Reading a minibinder interface one swap at a time

The target is the transcription regulator PadR N-terminal domain-containing protein from Caldisericum exile.

Target sequence: MGGIFDFCDKKKNFFVASVFGARQFITFYILHLVHEKPLYGEAISKKVTELLSNLWQPSPGFMYPILKRLESHGLIKGKWDYSEAHPRYIYEITEKGKAEYFKYKEVFETKLDELIQVLENVKKEVFNK

Starting minibinder sequence: QTQEDRDAASLKIASEKGITMSLRELREAEKAGDPEKAQEAKTRLAIFVAFGPDSSAYLRSQQ

Every structure and binding effect described here is predicted by computation rather than measured.

What happens with I47M, when Ile47, in the binder's second helix, rests against the target's Phe25?

Prediction: The candidate ranks better and becomes the current lead. Met47 keeps Phe25 and also reaches the target's Leu51, while the binder's Phe48 loses touch with Leu55. In this setting, a longer, flexible side chain may cover the hydrophobic patch more fully.

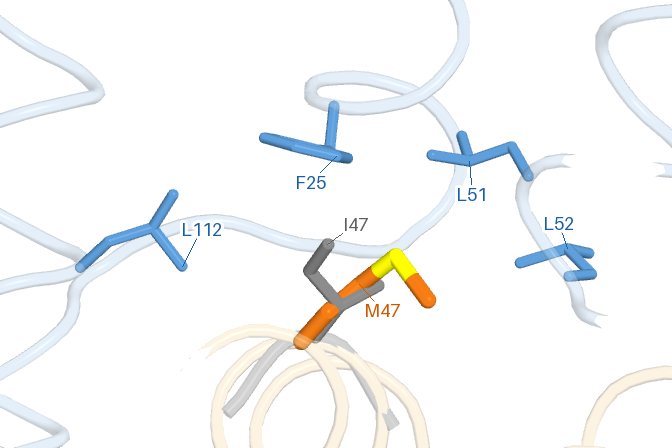
I47M near the target's Phe25 and Leu51, with the old side chain gray, the new one orange and target residues blue. The close-ups each come from a single predicted structure, whose polar contacts are dashed; the text goes by what most predictions agree on, which may be fewer bonds.

Next door, the binder's Phe48 leans on the target's Leu52. How does F48V fare?

Prediction: It is a far poorer predicted binder, and no reliable bound arrangement emerges. Valine is hydrophobic too, but probably too small to fill the ring's space.

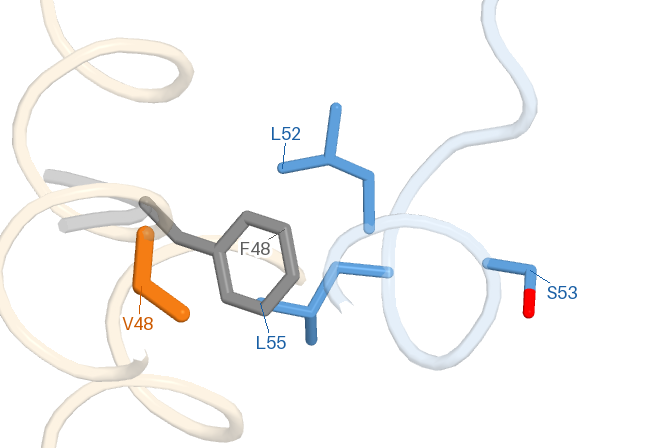
F48V with the target's Leu52, Ser53 and Leu55.

In the binder's first helix, Ser10 forms a hydrogen bond with the target's Trp56. What does S10Y do?

Prediction: The ranking is essentially unchanged, and Ser10 stays. Tyr10 lies against Trp56 in place of the hydrogen bond, while the binder's Ala14 loses Trp56 and Met21 loses Leu55. Gains and losses may cancel.

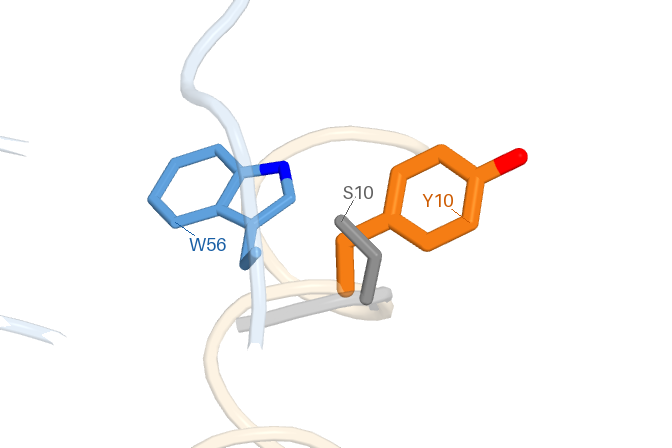
S10Y beside the target's Trp56.

Ala46, in the binder's second helix, nestles against the target's Leu115 and Ile116. What follows from A46D?

Prediction: The swap is computed to be highly unfavorable, leaving no dependable model of the complex. Aspartate probably brings too much bulk, as well as a charge, into a snug nonpolar spot.

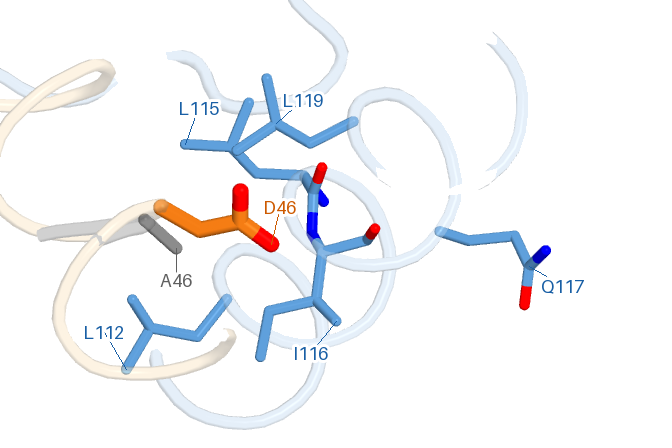
A46D laid onto the earlier design's pose, near the target's Leu112, Leu115 and Ile116.

What about Q3I/L11F, both in the binder's first helix? Gln3 grazes the target's Ser59 and Gly61, and Leu11 sits against its Ala22 and Trp56.

Prediction: The pair ranks far worse, and the binder's placement becomes uncertain. A ring at position 11 might crowd the interface, but neither swap can be blamed alone.

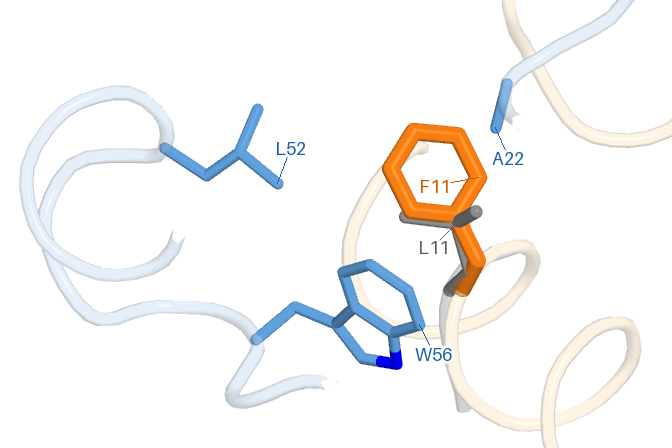
L11F with the target's Ala22, Leu52 and Trp56.

Neither Ser56 nor Gln62, in the binder's second helix, holds a steady contact with the target. Does S56L/Q62R matter?

Prediction: The candidate ranks worse and is set aside. Leu56 just brushes the target's Val19, Arg62 finds no lasting partner, and the binder's Phe48 regains Leu55. These contacts do not explain the decline.

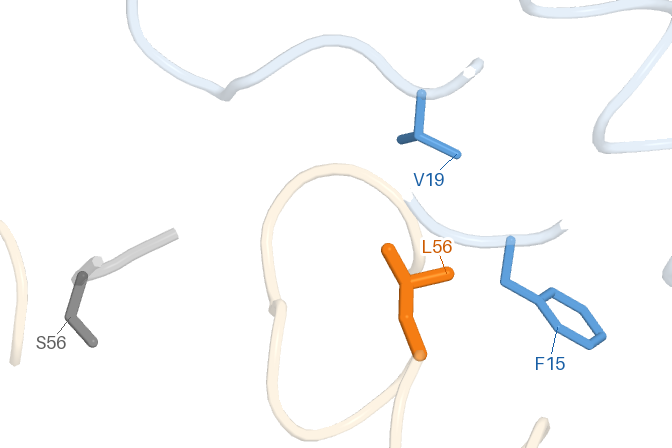
S56L near the target's Phe15 and Val19, with the old binder laid onto the new pose.

How does F48L compare with the current lead, whose Phe48 meets the target's Leu52?

Prediction: This swap is predicted to weaken binding greatly, with no trustworthy docked structure. Since leucine fares like valine, the site seems to need the size or flat shape of phenylalanine, beyond mere hydrophobicity.

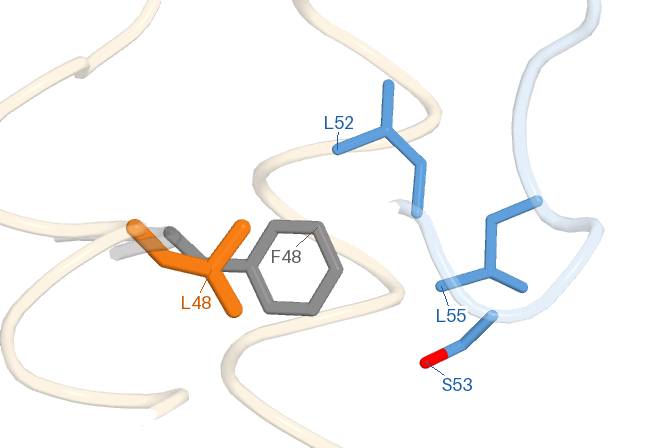
F48L laid onto the earlier design's pose, near the target's Leu52, Ser53 and Leu55.

Ala14, in the binder's first helix, touches the target's Leu55 and Trp56. What is the effect of A14L?

Prediction: The candidate ranks far worse and settles into no convincing pose. The helix probably lies so close to the target here that a methyl group fits and leucine does not.

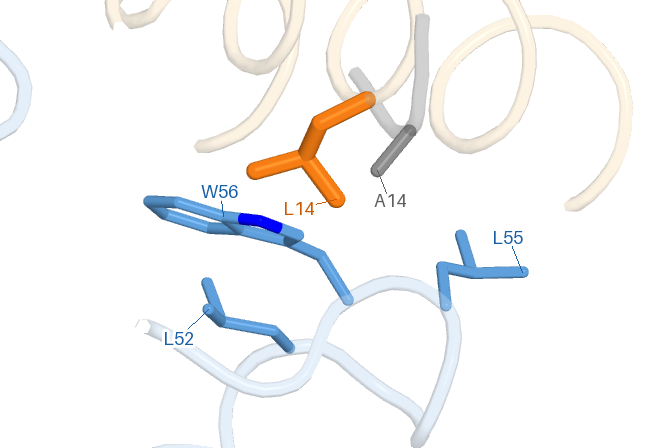
A14L with the target's Leu52, Leu55 and Trp56.

Near the start of that helix, the current lead's Glu4 has no consistent partner on the target. What comes of E4A?

Prediction: The swap is computed to be about neutral and is not kept. Ala4 makes no steady contact either, so there is apparently little to gain or lose in this pose.

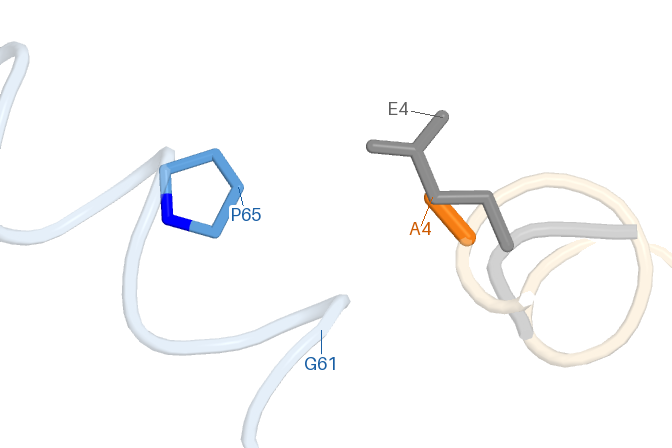
E4A with the target's Gly61 and Pro65.

Pro53, in the binder's second helix, also lacks a steady target contact. Where does P53F leave the design?

Prediction: It is a far better predicted binder and becomes the current lead. Phe53 itself only skims the target's Val16, and the binder's Leu11 loses Ala22. However, the neighboring Asp54 now settles against the target's Gly21 and forms a hydrogen bond with the backbone of Ala22. Proline constrains the backbone, so replacing it may let Asp54 reach this loop and the start of the adjoining target helix.

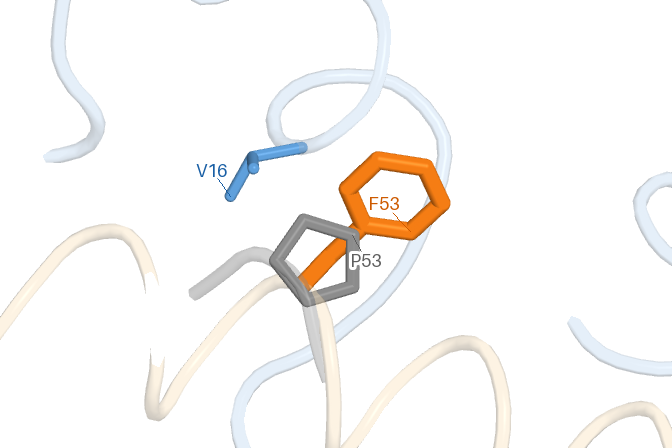
P53F beside the target's Val16.

The binder's Met47 now touches the target's Phe25, Leu51 and Leu52, while its Gln62 has no steady partner. What does M47I/Q62R bring?

Prediction: The candidate ranks better, and both swaps enter the current lead. Ile47 retains only Phe25, Arg62 stays unengaged, and the binder's Lys17 loses Leu55. The contacts do not account for the gain, and neither swap can take sole credit. Methionine's earlier advantage may depend on its surroundings.

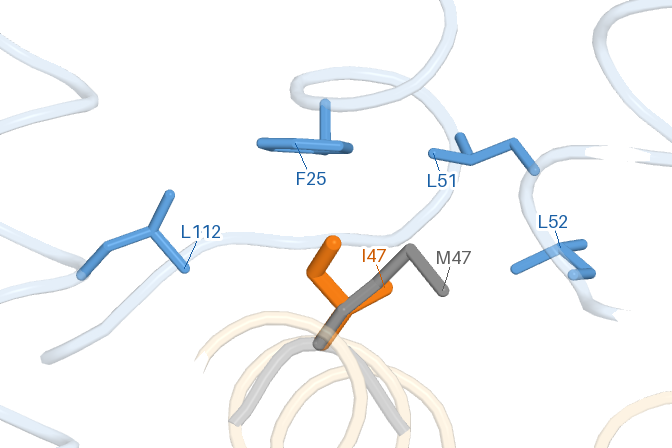
M47I with the target's Phe25, Leu51 and Leu52.

What happens when A46M replaces the binder's alanine against the target's Leu115 and Ile116?

Prediction: It ranks far worse, with no well-defined bound pose. Methionine is nonpolar yet fares like aspartate, which points to limited room as the shared problem.

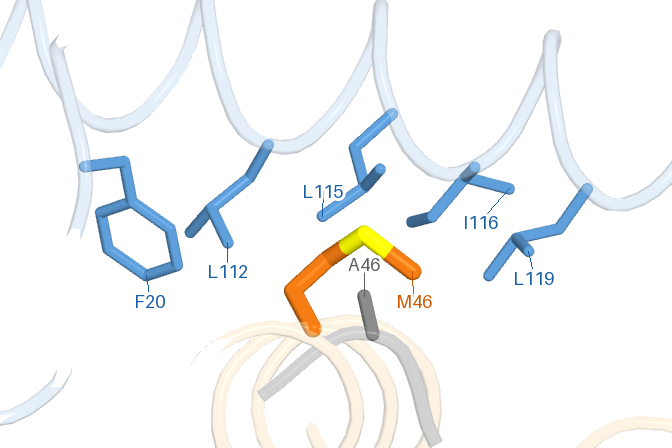
A46M with the target's Leu112, Leu115, Ile116 and Leu119.

The binder's Asp54 lies against the target's Gly21 and bonds to the Ala22 backbone. How does D54L perform?

Prediction: The swap is computed to be strongly unfavorable. Leu54 still touches Gly21, and the binder's Lys17 regains Leu55, but the hydrogen bond is gone. Backbone NH groups at the start of a helix often welcome a carboxylate, and leucine offers them nothing.

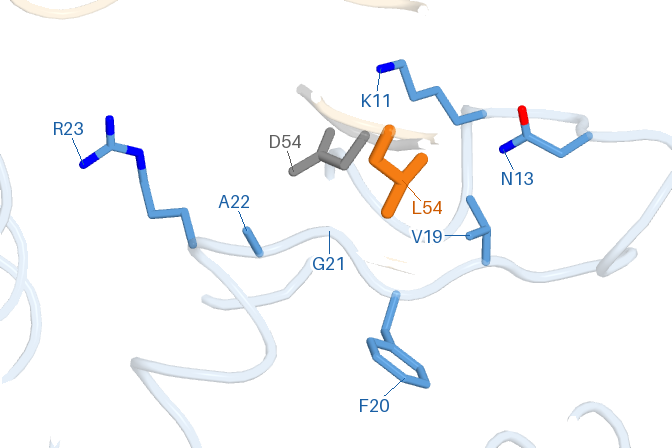
D54L with the target's Phe20, Gly21, Ala22 and Arg23.

And S10T/D54N, given that the binder's Ser10 bonds to the target's Trp56, and its Asp54 meets Gly21 and the Ala22 backbone?

Prediction: This is a much poorer predicted binder. Thr10 preserves the Trp56 bond, and the binder's Gln3 gains one to Ser59. Asn54 stays against Gly21 but bonds to the backbone of Phe20 instead of Ala22. Losing the charge and the Ala22 bond is a plausible cause, though threonine's share is not isolated.

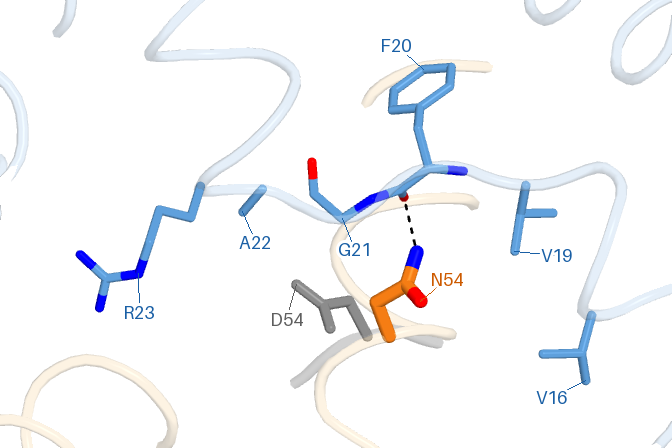
D54N with the target's Phe20, Gly21 and Ala22.

Met21, in the binder's first helix, rests on the target's Ser53 and Leu55. What does M21Q change?

Prediction: The candidate ranks about level, so Met21 remains. Gln21 touches the same residues only lightly, while the binder's Phe53 picks up Val19. Close packing at position 21 may contribute little, or the new contact may compensate.

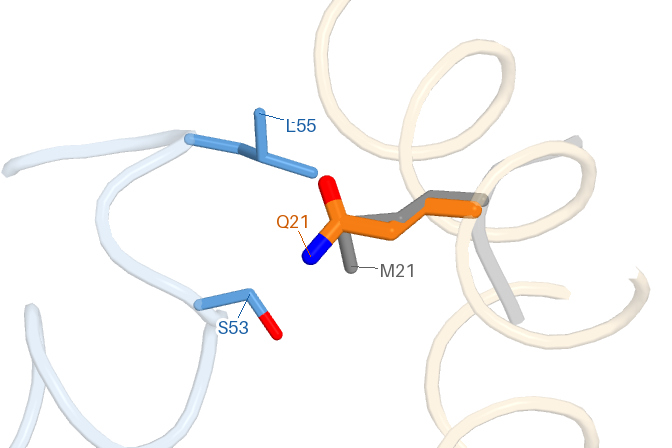
M21Q beside the target's Ser53 and Leu55.

Phe51, in the binder's second helix, sits among the target's Phe20, Ala22, Phe25, Ile26 and Leu52. What is the result of F51L?

Prediction: The swap is predicted to weaken binding and is dropped. Leu51 keeps Ala22 and Leu52 but no longer reaches Phe20, Phe25 or Ile26, although the binder's Lys17 regains Leu55. The smaller side chain probably leaves this partly aromatic pocket underfilled.

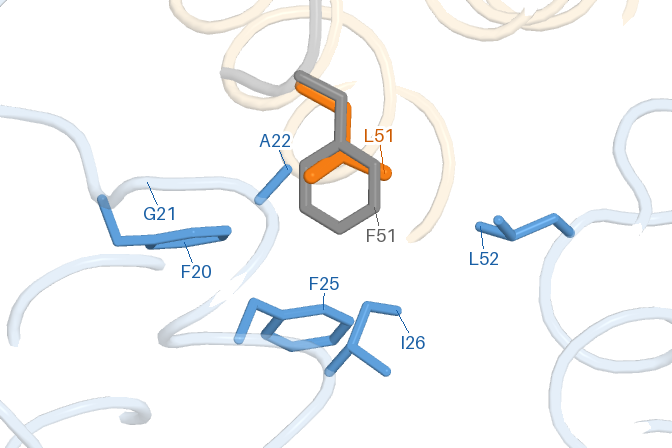
F51L among the target's Phe20, Ala22, Phe25, Ile26 and Leu52.

The binder's own Leu26, in its first helix, makes no steady target contact. How does L26D turn out?

Prediction: The ranking hardly moves, and the swap is not kept. Asp26 forms a salt bridge with the target's Lys123, but both it and the binder's Glu30 lie near the like-charged Glu120, and Ala46 loses Ile116. Attraction and repulsion may roughly balance.

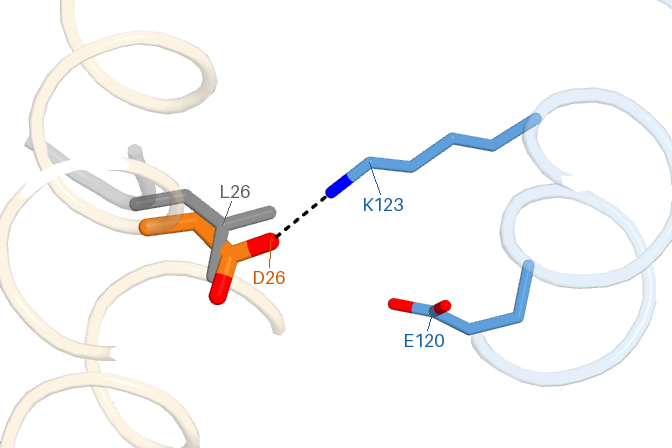
L26D near the target's Glu120 and Lys123.

In the current lead, Glu4 now forms a salt bridge with the target's Arg23, while Asp54 holds Gly21 and the Ala22 backbone. What about E4Q/D54M?

Prediction: The pair ranks far worse and is discarded. Gln4 scarcely reaches Arg23, and Met54 lies against Val19 and Gly21 without the backbone bond. Either loss could matter, though the result fits the other replacements of Asp54. The neutral E4A result comes from a design without the salt bridge, so it cannot clear E4Q.

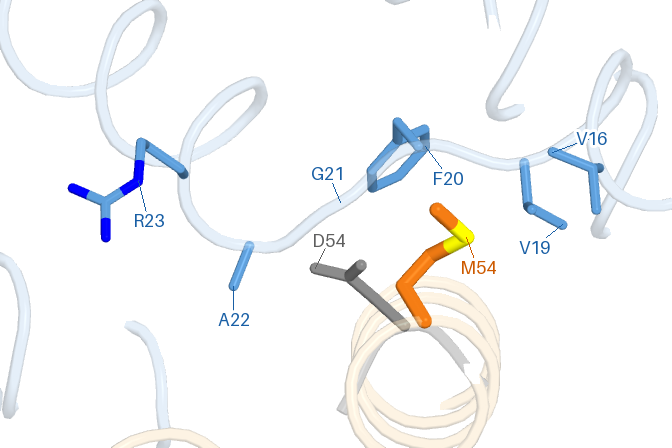
D54M with the target's Val19, Gly21, Ala22 and Arg23.

The best design overall is the lead produced by M47I/Q62R. It differs from the start by P53F/Q62R, with position 47 back at isoleucine, and it ranks far better, with a confidently predicted interface.

Final sequence: QTQEDRDAASLKIASEKGITMSLRELREAEKAGDPEKAQEAKTRLAIFVAFGFDSSAYLRSRQ

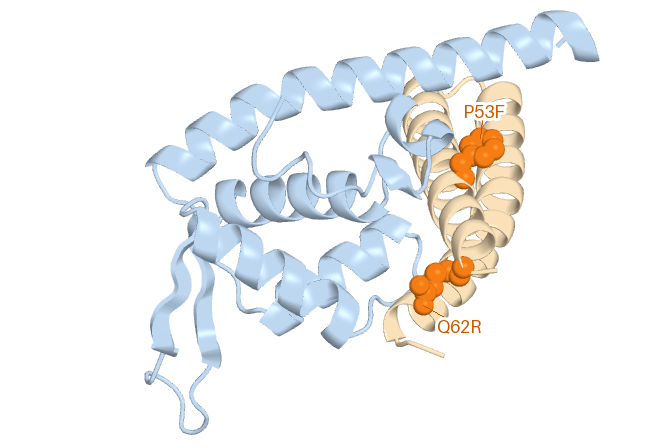
The final complex, with the target pale blue, the binder pale orange and side chains that differ from the start as orange spheres.

The predictions favor a binder whose hydrophobic side chains match the space available. Large aromatic rings suit position 48, against the target's Leu52, and position 51, in the pocket lined by Phe20, Phe25 and Ile26. Alanine suits position 14, against Leu55 and Trp56, and position 46, against Leu115 and Ile116. Position 47 accepts isoleucine or methionine beside Phe25. The binder's Leu11, Leu45, Val49 and Ala50 extend the modelled nonpolar surface, though none is tested alone.

Among polar contacts, the predictions most clearly favor aspartate at binder position 54, bonded to the target's Ala22 backbone, with phenylalanine rather than proline just before it. The final model also pairs the binder's Glu4, Asp7, Ser10 and Lys42 with the target's Arg23, Ser59, Trp56 and Glu120, respectively, while binder positions 10, 21 and 26 tolerate the single swaps tried. The changes to avoid, by these predictions, are shrinking Phe48 or Phe51, enlarging Ala14 or Ala46, and giving up the carboxylate of Asp54.